Researcher: The target is a LexA repressor DNA-binding domain-containing protein from Streptomyces: MLSRNSHARKAVVSLTERQARIVRSAREWVAEYGEAPSLRELAEAAGLSSPLSAHYQVQRMRERGVVVETRGRRSERCPNCGY

The starting design is an 80-residue minibinder: SEEERREYLRMMRRAMLKAIAVLEKQEDPKERELGKKLKVLIAQGSGEETVQAFLNRLMELFDDDEERADEIFDKVEALP

This is the structural model for those sequences.
Amino acid sequence: MLSRNSHARKAVVSLTERQARIVRSAREWVAEYGEAPSLRELAEAAGLSSPLSAHYQVQRMRERGVVVETRGRRSERCPNCGY
Amino acid sequence: SEEERREYLRMMRRAMLKAIAVLEKQEDPKERELGKKLKVLIAQGSGEETVQAFLNRLMELFDDDEERADEIFDKVEALP
């Protein structure tokens, strides 16, 4: 098990307001452009001034099992390892 | 492309420098100490691994305190 209750992480994860904005922005980007945003594009869409803030939040959400896809992940052997 | 990667790393380095400057000015000595360690970290490397190590350190500091992380990033985003 990756955590003490790996299957229990199906429960809804509580996102901060900033995290929720990022998820919404990523979803809307894909709906409009048909592809995942870059971290820069995601930061701009979510109202963040830099990709560092976006990258931090994407990684934090990934630790909790919430995956936000971005262009720039290039690990073909491990789809969860890129950024 | 290689050019896109270089631009990303340049943008991340600028943002990391701002984050270091913010951390070094906080009242919390743990935050100031992290700023010093991160300054050393980015002096030793500049690739994607350095960016990931930087982020890992921030995530360790703000484990269970995402509100504080947001406050720090608000300050970073306020820098010119």
């Amino acid at each position: 098990m990756l955590s003490r209750n790996s299957h229990a992480r199906k429960a809804v994860v509580s996102l901060t307001e900033r995290q929720a904005r990022i998820v919404r922005s990523a979803r809307e980007w894909v709906a409009e452009y048909g592809e995942a945003p870059s971290l820069r594009e995601l930061a701009e869409a979510a109202g963040l001034s830099s990709p560092l803030s976006a990258h931090y939040q994407v990684q934090r959400m990934r630790e909790r099992g919430v995956v936000v896809e971005t262009r720039g992940r290039r690990s073909e052997r491990c789809p969860n390892c890129g950024y | 492309s290689e050019e896109e990667r270089r631009e990303y790393l340049r943008m991340m380095r600028r943002a990391m420098l701002k984050a270091i400057a913010v951390l070094e000015k906080q009242e919390d000595p743990k935050e100031r100490e992290l700023g010093k360690k991160l300054k050393v970290l980015i002096a030793q490397g500049s690739g994607e691994e350095t960016v990931q190590a930087f982020l890992n350190r921030l995530m360790e500091l703000f484990d269970d305190d995402e509100e504080r992380a947001d406050e720090i990033f608000d300050k970073v985003e306020a820098l010119p």

How does it sit on the target?

Modeller: The structures and outcomes here are all computed, and none is confirmed by experiment. Binder helix 1 lies against target L39, R40, P51, L52 and H55, while helix 3 runs from target L52 past Y56 to R60. Helix 4 puts F73 against target L52, S53 and Y56, and its acidic side chains pair with target R18, R60 and R64.

Researcher: What happens with E66D, in binder helix 4?

Modeller: It ranks higher and becomes the parent sequence, the design against which new variants are compared. Aspartate keeps the salt bridges to target R60 and R64 and adds a hydrogen bond to target Q19. Binder D63 and D70 gain hydrogen bonds to target R64 and T16, although helix 1 loses contacts with target H55. The shorter acid may let this polar region fit more closely.

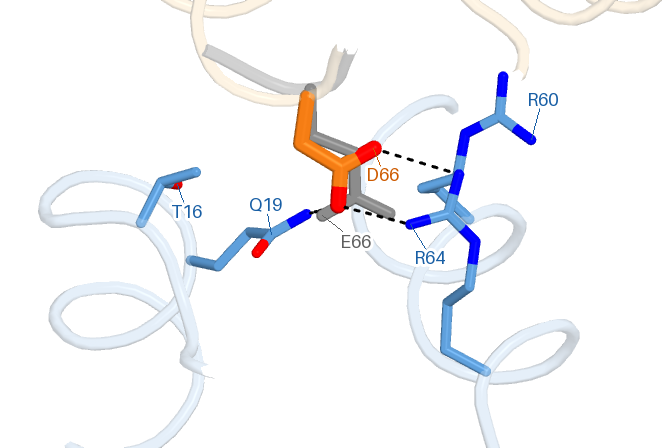
E66D, with the old binder laid onto the new pose, the old side chain gray, the new one orange, and target T16, Q19, R60 and R64 blue. Here and below, any dashes link polar atoms that lie close in one sampled model; the text counts only contacts that most of the models share.

Researcher: And E77V, near the end of that helix?

Modeller: This substitution is predicted to be harmful. Glutamate rests against target L48 and S49, whereas valine reaches only S49, and the bond from binder D66 to target Q19 disappears. A short, nonpolar side chain seems a poor match for this loop.

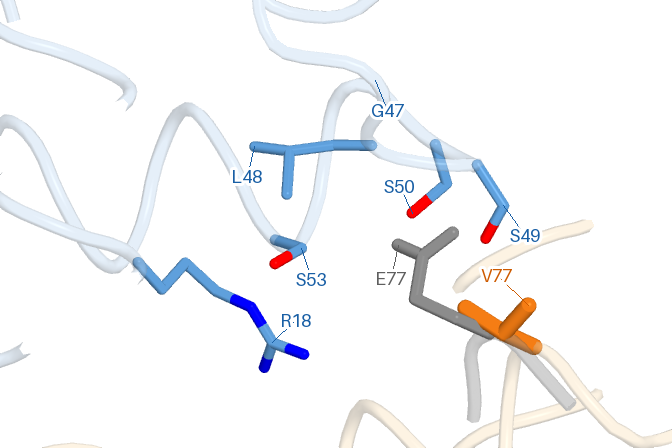
E77V beside target R18, L48, S49 and S53.

Researcher: How does F62E fare, in helix 3?

Modeller: The calculation disfavors it. Glutamate hydrogen-bonds to target Y56 and lies against Y56 and R60, but binder positions 59 and 62 both lose their backbone hydrogen bonds to target R60. The ring may help hold that backbone in place.

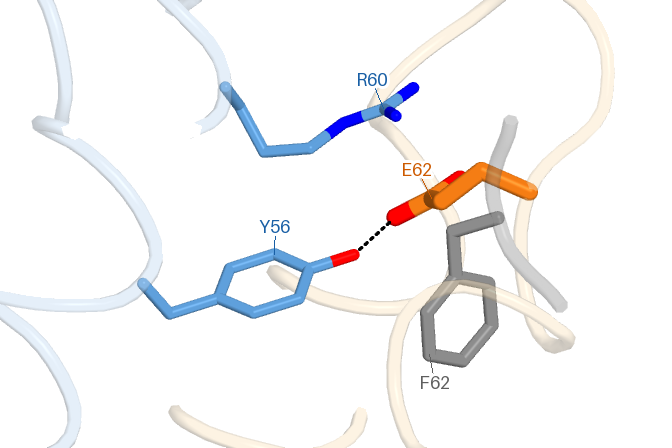
F62E with target Y56 and R60.

Researcher: What about E77I, in helix 4?

Modeller: It ranks lower. Like valine, isoleucine keeps target S49 and loses L48, and hydrogen bonds to target Q19 and T16 vanish elsewhere. Together, the two variants suggest that glutamate's reach or charge matters here.

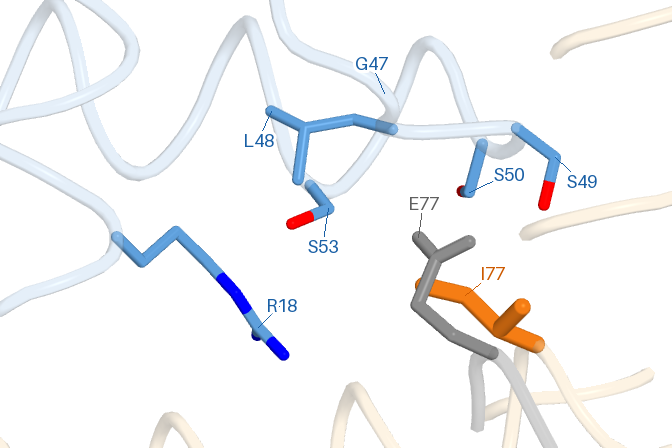
E77I near target R18, L48, S49 and S53.

Researcher: What does M59Y do in helix 3?

Modeller: It is predicted to be damaging. Methionine spans target Y56, Q59, R60 and E63, with a backbone hydrogen bond to R60. Tyrosine retains only Y56 and Q59, perhaps because a rigid ring cannot follow the surface as a flexible chain does.

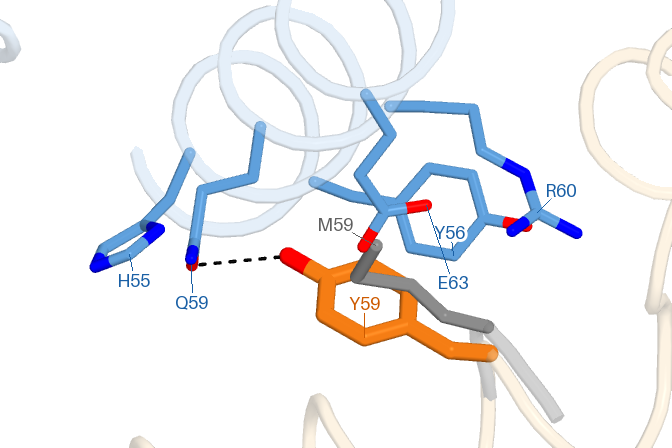
M59Y among target Y56, Q59, R60 and E63.

Researcher: And A69T, in helix 4?

Modeller: It is predicted to be tolerated, with no clear gain, so the parent sequence stays. Both residues touch target Y56. Binder D64 gains a salt bridge to target R64, while binder D66 loses its bridge to target R60 and its bond to Q19. These shifts may offset each other.

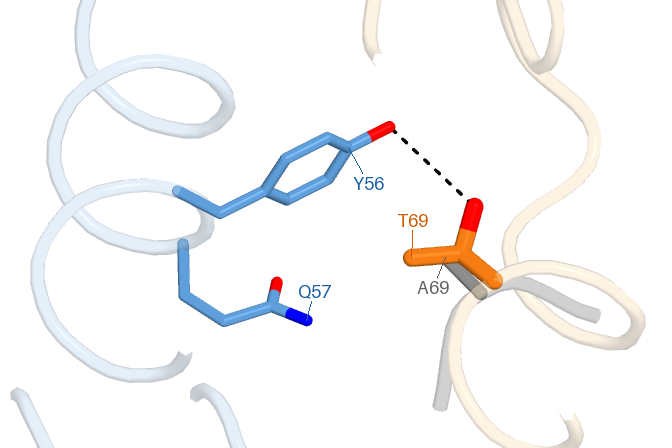
A69T beside target Y56 and Q57.

Researcher: How about F62Y, in helix 3?

Modeller: This variant is favored by the calculation, and Y62 joins D66 in the parent sequence. Both aromatic residues make the same backbone hydrogen bond to target R60, so the contacts do not explain the gain. Set beside F62E, it suggests that the position welcomes a polar group provided the ring remains.

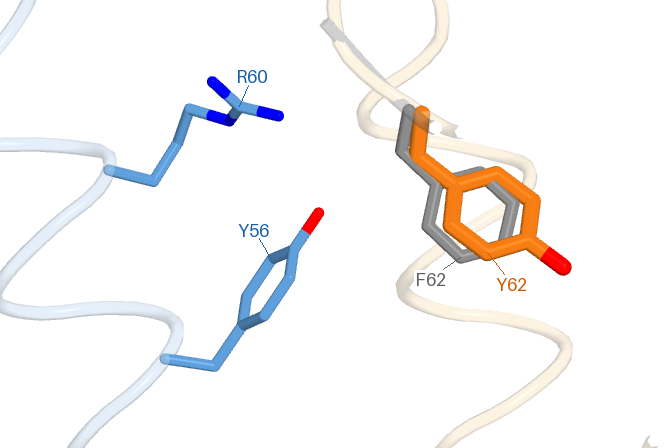
F62Y with target Y56 and R60.

Researcher: What follows from D70L, in helix 4?

Modeller: It ranks far lower. Leucine still lies against target T16 and R18, but its side chain cannot make aspartate's hydrogen bonds to target T16 and Q57. Binder D63 and D66 also lose hydrogen bonds, to target R64 and Q19. The aspartate appears to anchor a polar network that nonpolar contact cannot replace.

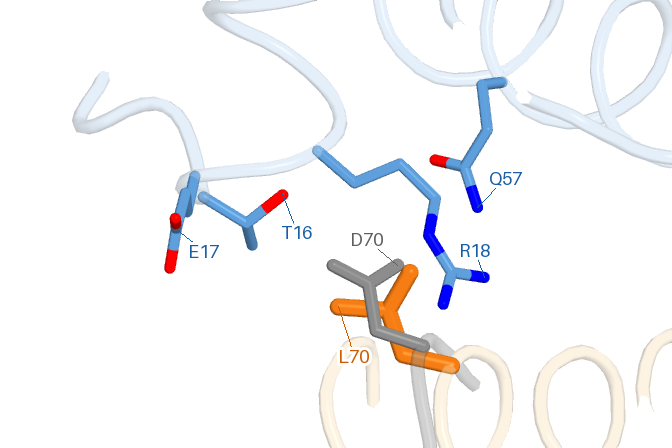
D70L among target T16, R18 and Q57.

Researcher: And F54D, in helix 3?

Modeller: That is predicted to be harmful. Phenylalanine touches target L52, while aspartate finds no consistent partner, and binder L55 loses that leucine too. A charge probably unsettles this hydrophobic patch or the binder's own packing.

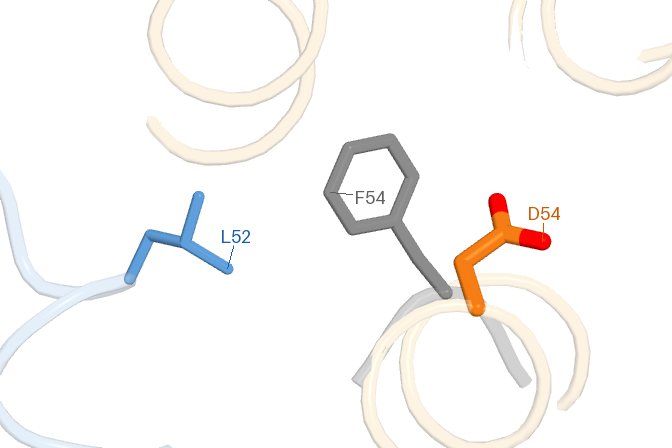
F54D near target L52.

Researcher: What about E48H, earlier in that helix?

Modeller: The ranking is essentially unchanged, so E48 stays. Its contact moves from target Y83 to C78, and binder E77 loses a hydrogen bond to target S53. Neither side chain seems decisive at this edge of the interface.

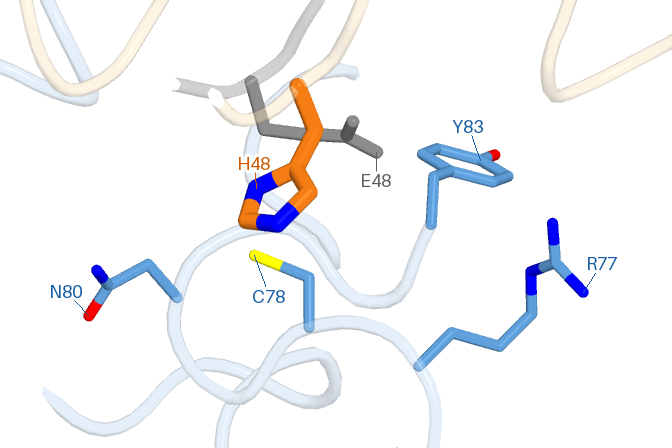
E48H with target R77, C78, N80 and Y83.

Researcher: How does Y8A do, in helix 1?

Modeller: It is disfavored by the calculation. In this parent sequence, tyrosine lies against target L39, P51 and Y83 and hydrogen-bonds to H55. Alanine only grazes target R40, and binder M11 and A15 lose their contacts with target P51 and L52, with A15 shifting to P51. The ring's bulk probably helps seat the helix.

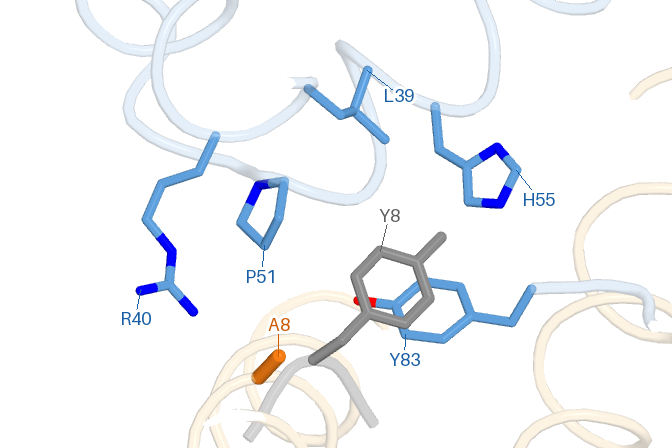
Y8A among target L39, R40, P51, H55 and Y83.

Researcher: And F73W, in helix 4?

Modeller: It is predicted to be advantageous and is carried forward with D66 and Y62. Tryptophan meets target L52, S53 and Y56, as phenylalanine does. Binder D66 gains contact with target R60, while binder F54 leaves target L52 and binder E7 loses a salt bridge to target R40. The larger ring may cover the same patch more fully.

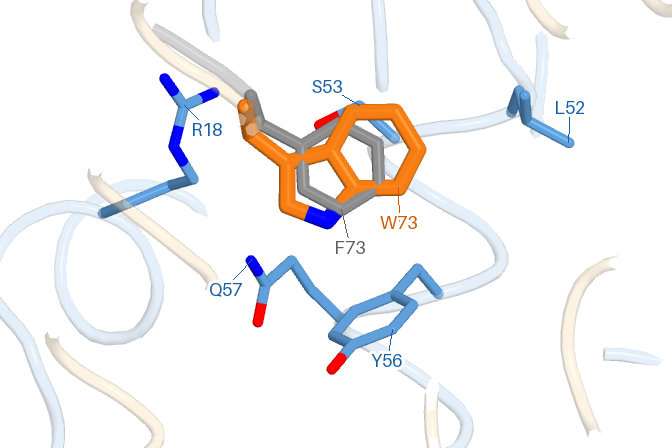
F73W beside target L52, S53 and Y56.

Researcher: What happens with A15N, in helix 1?

Modeller: This variant ranks lower. Asparagine keeps alanine's contact with target L52 and adds a hydrogen bond to target S50, so the contacts give no clear reason. Placing a larger, polar group beside the leucine may cost more than the bond returns.

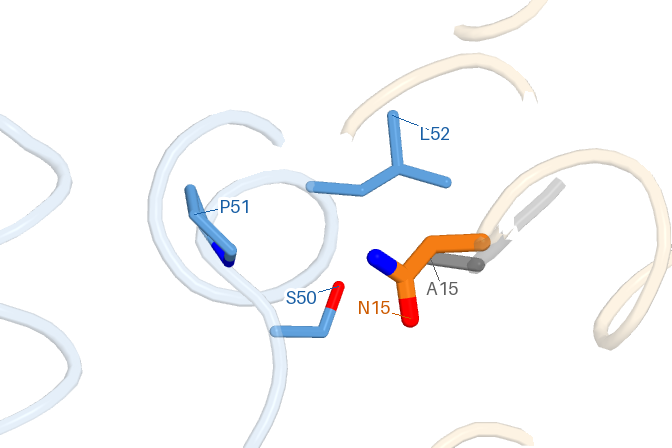
A15N with target S50, P51 and L52.

Researcher: And E4Y, near the start of that helix?

Modeller: It is predicted to be harmless but no better, and is not kept. Glutamate only brushes target P79, and tyrosine makes similarly faint contact with target R40, P79 and Y83. The position looks peripheral.

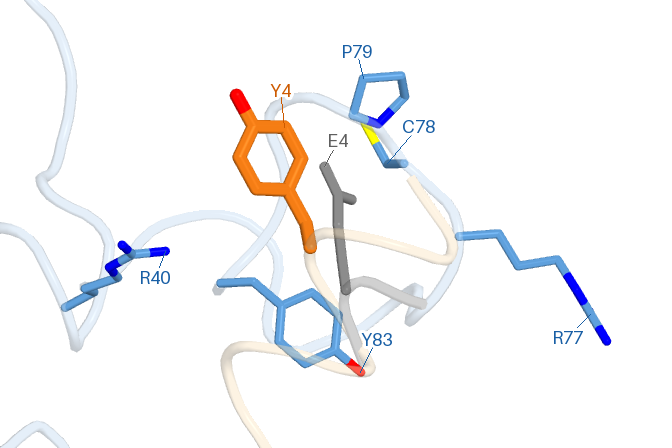
E4Y near target R40, P79 and Y83.

Researcher: What about Y8F, also in helix 1?

Modeller: It ranks about level, so Y8 remains. Tyrosine in the current parent sequence rests on target P51, and phenylalanine keeps that contact and adds target Y83. Given Y8A, the ring seems to matter more than the hydroxyl.

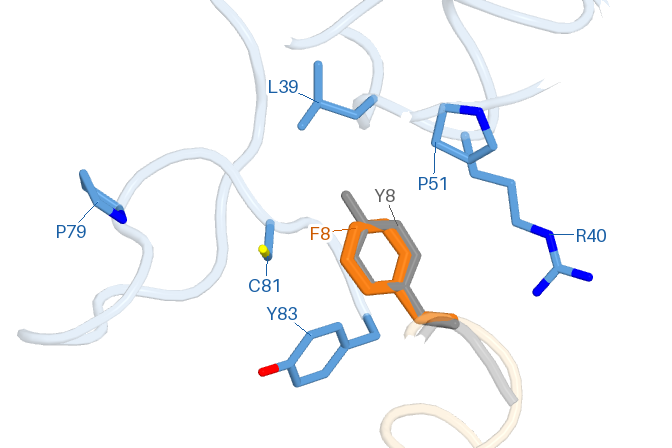
Y8F among target L39, P51 and Y83.

Researcher: How does D63K fare, in the loop between helices 3 and 4?

Modeller: The charge reversal is predicted to be tolerated, with no gain to carry forward. Aspartate forms a salt bridge with target R60 but sits near the negative target E63. Lysine removes both the attraction and the repulsion, which may balance. It makes a backbone hydrogen bond to target R60, while binder M59 and Y62 lose theirs.

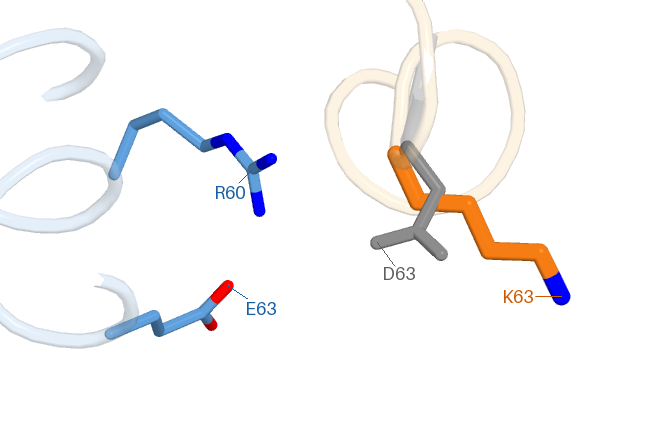
D63K with target R60 and E63.

Researcher: Which variant ranks highest overall?

Modeller: The one combining E66D, F62Y and F73W. It ranks far above the starting design, and its interface is predicted with confidence.

Its sequence is: SEEERREYLRMMRRAMLKAIAVLEKQEDPKERELGKKLKVLIAQGSGEETVQAFLNRLMELYDDDDERADEIWDKVEALP

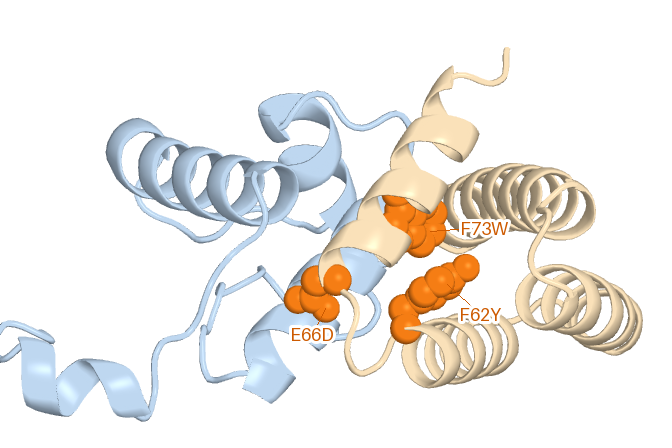
The whole final complex, with the target pale blue, the binder pale orange, and binder D66, Y62 and W73 as orange spheres.

Researcher: What does this target want from a binder?

Modeller: The predictions favor a hydrophobic face over target P51, L52 and Y56, supplied by binder M11, M12, A15, M16, L55, L58 and A69, with tryptophan preferred to phenylalanine at 73. Around it they favor aromatic rings at binder positions 8 and 54, flexible methionine at 59, and tyrosine at 62.

Beside that face, they favor acids along helix 4. Binder D66 meets target Q19, R60 and R64, binder D70 bonds to target T16 and Q57, and binder D74 and E77 pair with target R18. Binder positions 4, 48, 63 and 69 each tolerate the substitution tried.

The calculation argues most strongly against trading the binder's D70 for nonpolar leucine. It also disfavors branched hydrophobic residues at 77, acids at 54 or 62, tyrosine at 59, asparagine at 15, and removal of the ring at 8.